Biochemist: Which surface does this nanobody cover on its target, a barstar (barnase inhibitor) domain-containing protein from Actinomycetes?

The target sequence is: MTGLLPAPGLTGLLLGTTPPGIYRLPPADTAARVTALAAEAEWRSAALHLGGVTTKRAFLDRCATDLEFPEWFGRNWDALADCLTDLSWWREEGKARGYLLVTEDWDTFRKAAPKDARTAEAIFGDAVDHWADAESPLAVLLG

The starting nanobody is: QVQLQESGGGLVQPGGSLRLSCAASGTSSDKAIDGWYRQAPGKERELVASIIGGLSIEYAESVEGRFTISRDNVKNTLYLQMNSLKPEDTAMYYCRDRHPRSWGQGTQVTVSS

Co-folded model of the target and the binder:
């Protein structure tokens, strides 16, 4: 279930006092600020830019580009789920304490394509659950 | 951890129908089993149909209109109803668990006159 970050906010997530999950990003926090704080805490982050995205195809194309998915990505929901439970191309660049996916313009996307947003959120949730007990878990911030 | 058992395959004439089942059991049965895949000899395994998060159904273009995916969450069983079968549908059909990533043994579908 998607909710607000509990106190002490992003710091709690990055230090492990808030469990990995899907959380809403407060409006004051930008992807740039999140990226900086994540790096300081030895987390690896990737931003998913959803400005102008109103369709499933556009959403999946943006995922491929922004999250640097491999060429075998099939541009469908099944393939997105596979990529988010693989992430080997992220891990090859070094160890991280955790992985952070940060969206921008999520609410605009959700309003434009509500069924697609619910599907994407379900896929994000499954990926978070997949990595929950891993050495480096995944968390998602919806902004 | 999760045991997957595909069934329902067989030999059928072109135009015929088959219904595949994938039953999941074991400690990971709460995880969704949400896709059917197939592999013909000499080809790569491909997605046939999925029902992602119980929300979004996707079909390969080659089967759309002929195949129907459905799911019984109480029995944790995934189904594939295959109508108007063609020789091109001949393949080993699989379901899989994504957590941990594992495949069933498959069930053979052969469409031949």

Structural biologist: It covers a largely helical face, where the target's acidic D78 and D82 lie near its hydrophobic W77 and I123. All structures and binding effects here are computed rather than measured, and may be mistaken. Residues are numbered sequentially along each chain, without an antibody scheme.

Biochemist: The first candidate is R98E, in the binder's CDR3. What does that arginine touch?

Structural biologist: It forms salt bridges with target D78 and D82 and rests against A81. The mutation is predicted to be very harmful, leaving no reliable binding pose. Glutamate probably turns attraction to those aspartates into repulsion.

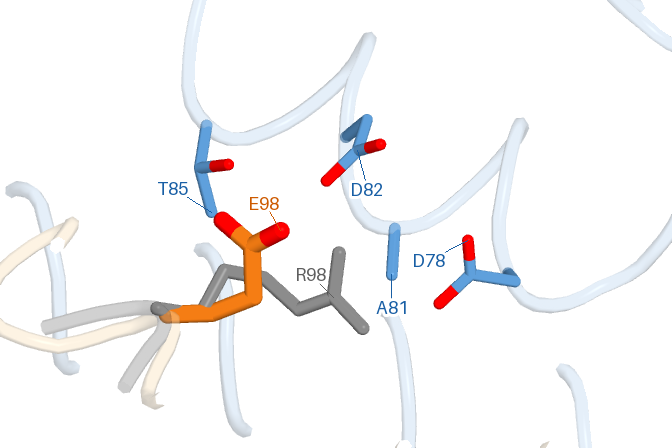
R98E is overlaid on the earlier pose near target D78 and D82, with the old side chain gray, the new one orange and target residues blue. Dashes in these pictures mark polar contacts in a single prediction; a bond that most other predictions lack is treated as absent in the text.

Biochemist: What about L55Q, in CDR2?

Structural biologist: The leucine lies against target R118. This candidate is far less likely to bind, by the model, and cannot be placed with confidence. A polar amide may be a poor partner for the hydrocarbon stretch of that arginine.

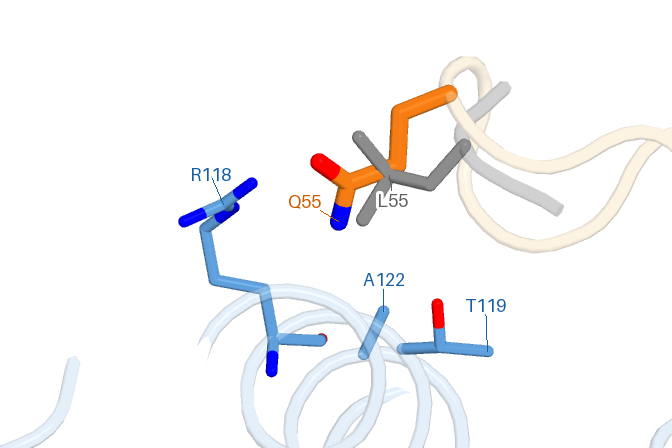
L55Q is shown with target R118, T119 and A122.

Biochemist: And I52V, in the same loop?

Structural biologist: The isoleucine nestles against target W77, D78 and I123. Shortening it is predicted to be harmful. Valine keeps those partners, and binder K31 gains a salt bridge to target D126, but framework Y37 stops packing against target D78. The smaller side chain may fill the space less well.

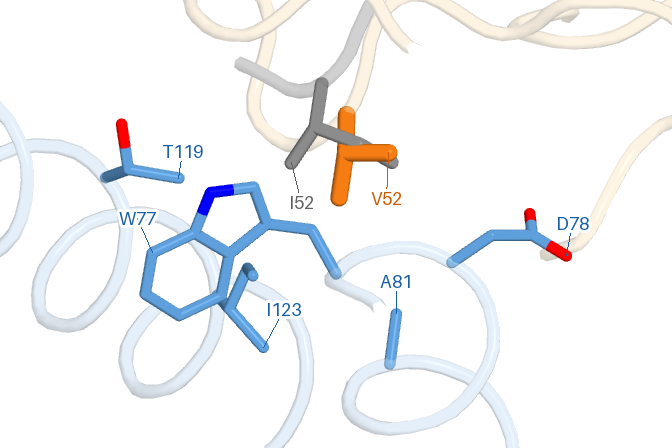
I52V appears beside target W77, D78 and I123.

Biochemist: How does K31N/L55H/E58D fare?

Structural biologist: K31, in CDR1, has no stable contact, and L55 meets target R118. E58, in CDR2, pairs with target K56, lies against N76 and W77, and hydrogen-bonds to the backbone of W77 and D78. The combination is less likely to bind, by the model. D58 keeps these contacts and N31 grazes target D126, but H55 loses its hold, and hydrogen bonds to target T119 and H130 disappear. No single mutation can take the blame.

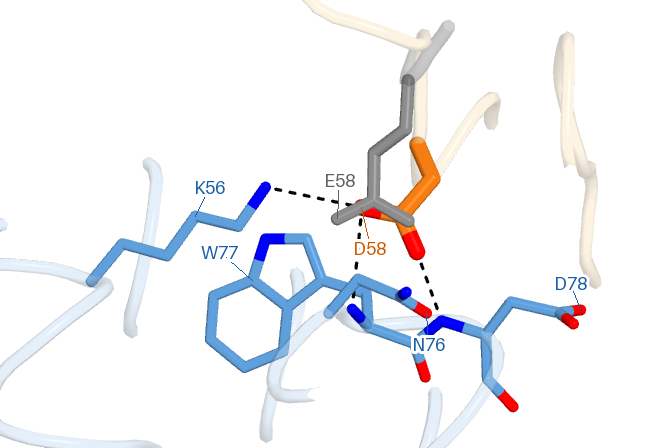
E58D is shown with target K56, N76, W77 and D78.

Biochemist: What happens with A32L/G53A/H99R?

Structural biologist: A32, in CDR1, has no lasting contact, and G53, in CDR2, brushes target A122. H99, in CDR3, touches target T85, D126 and H130, hydrogen-bonding to the last. Together the mutations are predicted to be harmful. L32 stays unengaged, A53 settles against target A122, and R99 meets target D129 and H130 without the hydrogen bond. That loss may matter, though it is not isolated here.

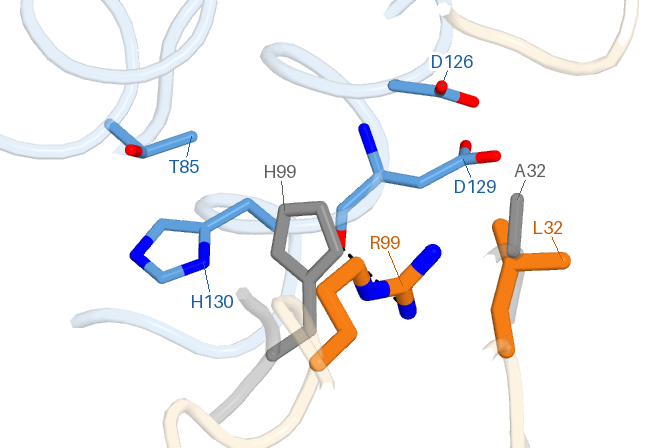
H99R and A32L are drawn with target T85, D126, D129 and H130.

Biochemist: And S50D, in CDR2?

Structural biologist: The serine only just reaches target D78. By the model, the candidate is much less likely to bind, and its placement is uncertain. Setting one carboxylate beside another is the likely cost.

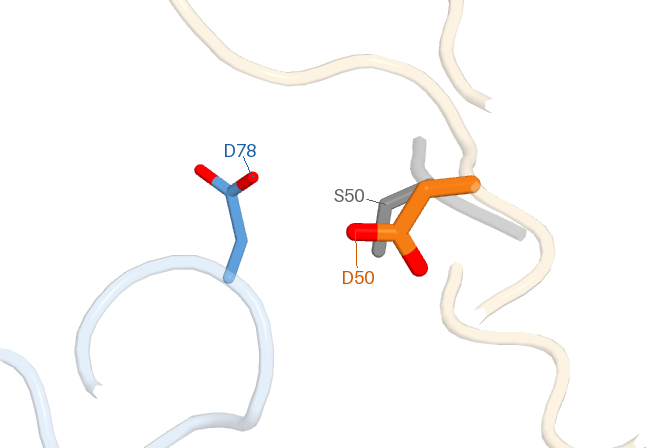
S50D appears beside target D78.

Biochemist: What does E58T do?

Structural biologist: It replaces the glutamate that links target K56 and the backbone of W77 and D78. This is predicted to be strongly harmful, and no dependable pose emerges. Threonine is short and uncharged, so it probably cannot maintain the network that aspartate preserves.

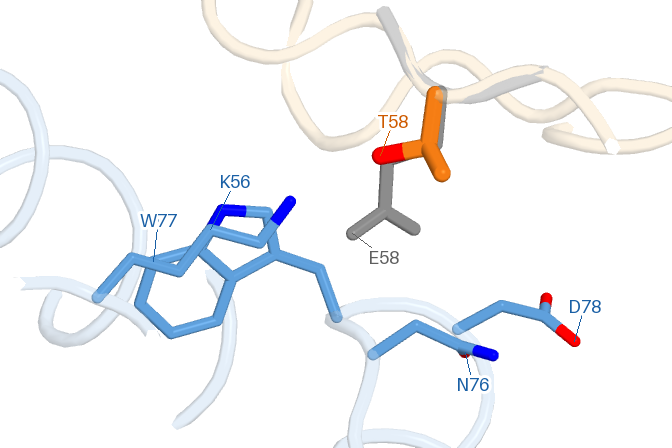
E58T is overlaid on the earlier pose near target K56, N76, W77 and D78.

Biochemist: How about L55I/P100Y/R101K?

Structural biologist: L55 rests on target R118. In CDR3, P100 has no stable partner, while R101 bonds to the side chain and backbone of target D82 and to T85. This candidate is more likely to bind, by the model, and replaces the start as the running best. I55 keeps its partner, Y100 finds none, and K101 concentrates on target T85. Binder R98 gains a hydrogen bond to the backbone of target D78, while binder R96 loses its salt bridge to that residue. CDR3 may sit better, but the credit belongs to the set.

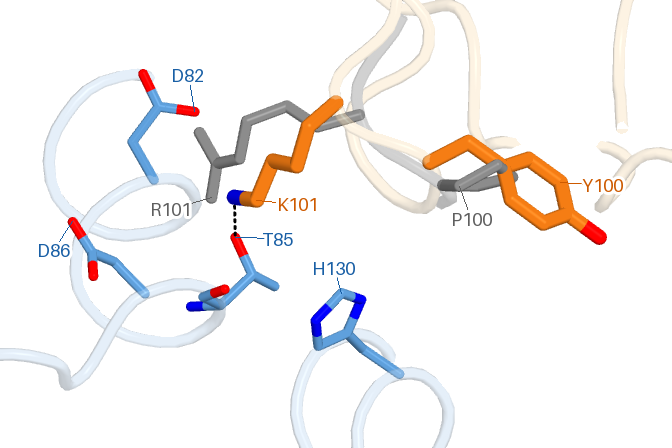
R101K and P100Y are shown with target D82, T85, D86 and H130.

Biochemist: On that background, what does H99R do alone?

Structural biologist: The histidine touches and hydrogen-bonds to target H130. Replacing it is predicted to be harmful. Arginine merely skims H130, and binder K101 loses its bond to the backbone of target T85. The compact ring seems better placed for hydrogen bonding than a long, flexible chain.

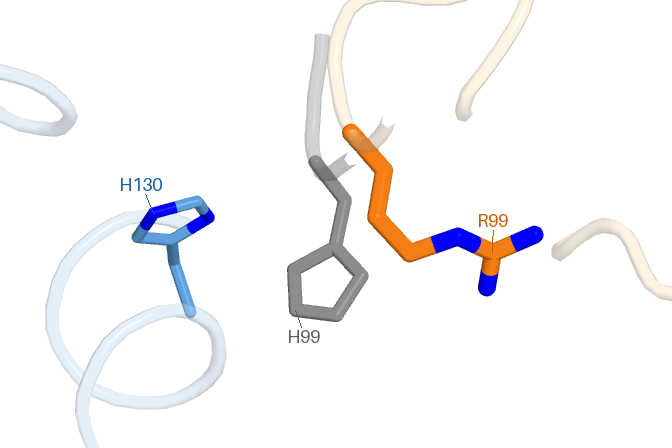
H99R appears beside target H130.

Biochemist: What about S50T/I55L/R98K?

Structural biologist: S50 grazes target D78, I55 meets target R118, and R98 bridges target D78 and D82. The model makes this candidate far less likely to bind and gives it no trustworthy pose. Lysine keeps the charge but lacks arginine's broad hydrogen-bonding group, which may matter, although the other mutations could also be responsible.

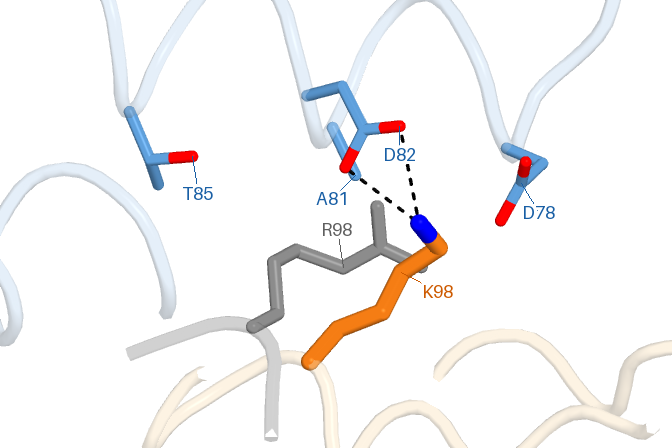
R98K is drawn with target D78, A81, D82 and T85.

Biochemist: And A32L/I55G/S56I?

Structural biologist: A32 is unengaged, I55 lies against target R118, and S56, in CDR2, touches and hydrogen-bonds to target T119. The set is predicted to be harmless but no improvement, so the running best stands. L32 and G55 make no stable contact, while I56 rests on target T119. Binder S50 and R96 gain bonds to target D78, and the backbone of binder G53 gains one to target D126, perhaps offsetting the lost side chain at 55.

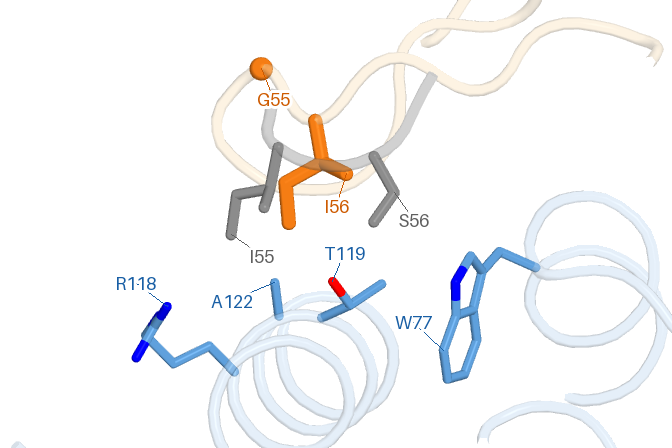
S56I and I55G are shown with target W77, R118, T119 and A122.

Biochemist: What happens with D34H, in CDR1?

Structural biologist: The aspartate sits close to the like charge of target D78. By the model, the candidate is about as likely to bind as the running best, and it is not carried forward. Both H34 and binder S50 hydrogen-bond to target D78, while binder K101 loses its packing against target T85. The contacts do not explain why removing the repulsion brings no gain.

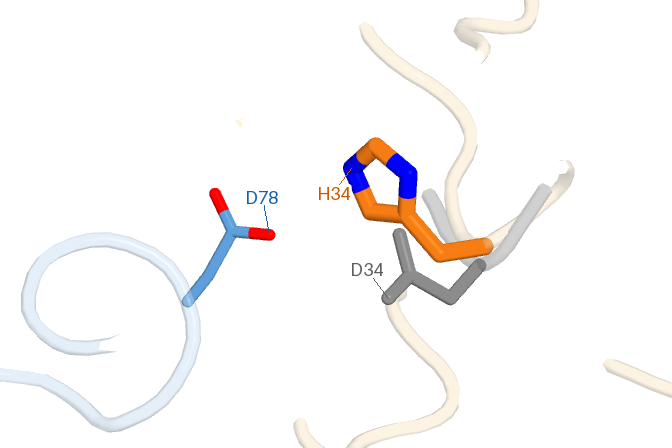
D34H appears beside target D78.

Biochemist: How does S50G/R96F/R98F fare?

Structural biologist: S50 brushes target D78, both CDR3 arginines pair with target D82, and R98 also holds target D78. The combination is predicted to be severely harmful, with no convincing pose. Phenylalanine cannot form salt bridges, a plausible cause, though the individual effects cannot be separated.

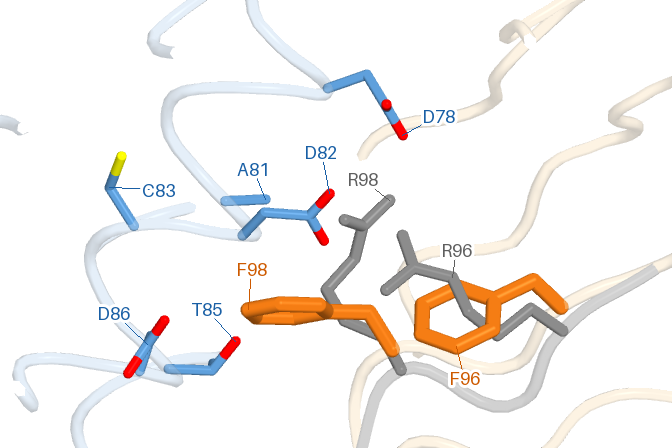
R98F and R96F are overlaid on the earlier pose near target D78, A81, D82 and T85.

Biochemist: And R98T alone?

Structural biologist: It removes the arginine that spans target D78 and D82 and touches A81. Binding becomes much less likely, by the model, and the pose is unresolved. Since a neutral replacement also fares badly, the arginine's own interactions appear important, beyond any repulsion from glutamate.

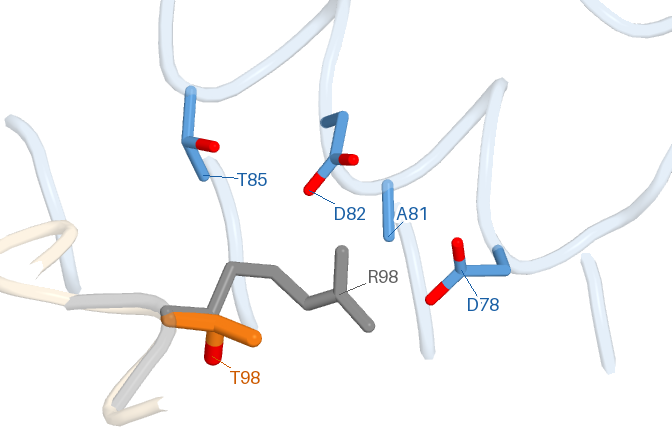
R98T is overlaid on the earlier pose near target D78, A81 and D82.

Biochemist: What does S56V do?

Structural biologist: The serine touches target T119 and hydrogen-bonds to it. The mutation is predicted to be helpful and joins the running best. Valine keeps the packing without the bond. Binder I52 trades target D78 for A81 and D126, binder S50 hydrogen-bonds to target D78, and binder D34 no longer sits close to that acid. A small branched hydrophobe may seat CDR2 more favorably.

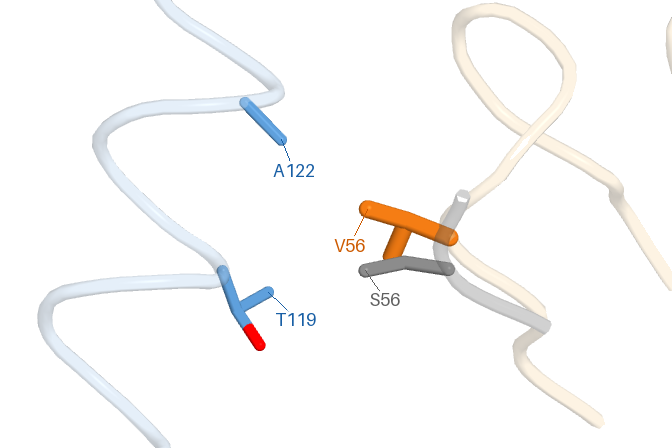
S56V is shown near target T119 and A122, with the old binder overlaid on the new pose.

Biochemist: What about I57L, next door?

Structural biologist: The isoleucine has no lasting contact with the target. With leucine the candidate is more likely to bind, by the model, and becomes the running best. L57 reaches target W77 and I123, while binder I52 leaves target W77 and A81 for A122, and binder I55 adds target T119. Moving the side chain's branch outward probably lets it fit the hydrophobic patch.

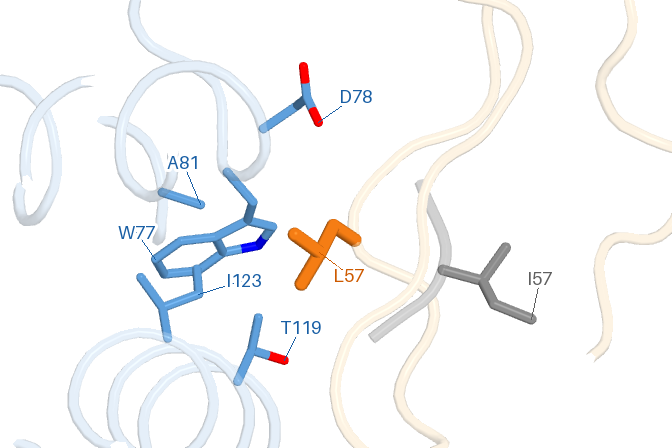
I57L is drawn with target W77, D78, T119 and I123.

Biochemist: And E58Y?

Structural biologist: The glutamate still pairs with target K56, touches N76 and W77, and bonds to the W77 backbone. Tyrosine is predicted to be harmful. Of those contacts it keeps only N76, and binder Y37 loses its hydrogen bond to target D78. A new salt bridge from binder K31 to target D129 apparently cannot make up for the missing carboxylate.

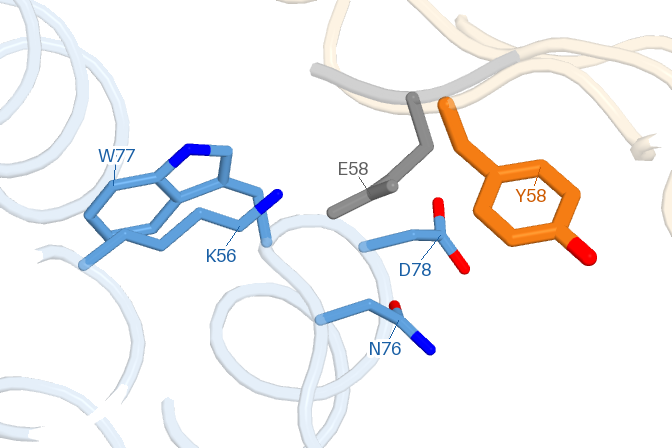
E58Y appears with target K56, N76, W77 and D78.

Biochemist: What happens with L57A?

Structural biologist: The leucine lies against target W77 and I123. Trimming it leaves the candidate far less likely to bind, by the model. Alanine makes no stable contact, and binder I52 returns to that patch, giving up target A122 and D126. Position 57 seems to need enough bulk to support the loop's packing.

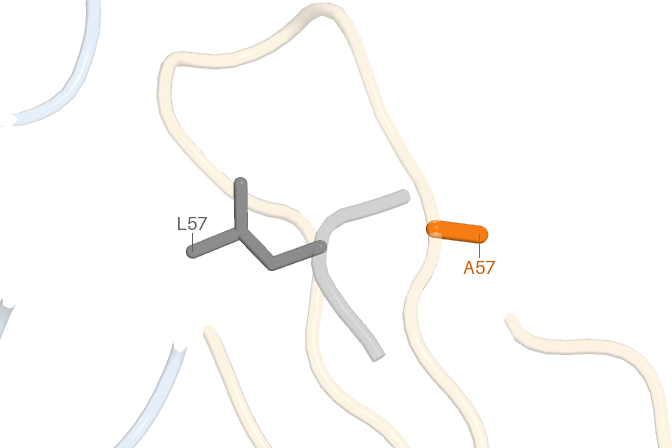
L57A is shown with the old binder overlaid on the new pose and no target residue close enough to draw.

Biochemist: Which design is best overall?

Structural biologist: The one carrying L55I/S56V/I57L/P100Y/R101K. By the model, it is far more likely to bind than the start, and its interface is confidently predicted.

Its sequence is: QVQLQESGGGLVQPGGSLRLSCAASGTSSDKAIDGWYRQAPGKERELVASIIGGIVLEYAESVEGRFTISRDNVKNTLYLQMNSLKPEDTAMYYCRDRHYKSWGQGTQVTVSS

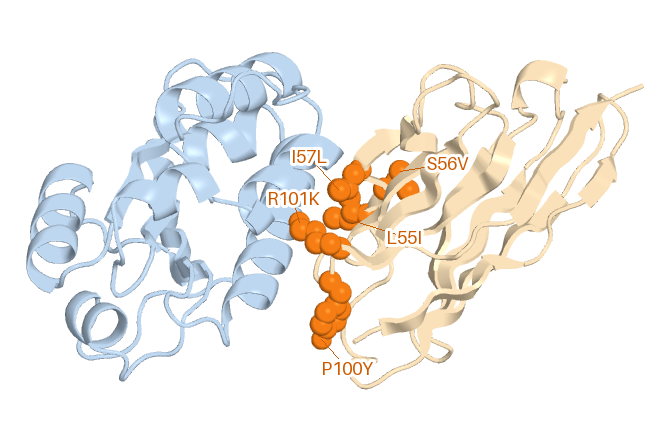
The final complex shows the target in pale blue and the binder in pale orange, with side chains that differ from the start as orange spheres.

Biochemist: So what does this target want from a binder?

Structural biologist: The predictions favor arginines at binder positions 96 and 98 facing target D78 and D82, with the clearest evidence for 98. Binder Y37 and S50 offer hydroxyls to target D78, and framework L47 packs against it. An acid at binder 58 suits target K56 and the W77 backbone, while histidine at binder 99 suits target D126 and H130.

In CDR2, they favor hydrophobic side chains of particular shapes: isoleucine at 52, valine at 56, and leucine at 57 against target W77 and I123. Leucine or isoleucine at 55 fits target R118, although glycine is tolerated in one combination. They disfavor acids at binder 50 or 98, glutamine at 55, arginine at 99, smaller side chains at 52 or 57, and losing the charge at 58 or 98.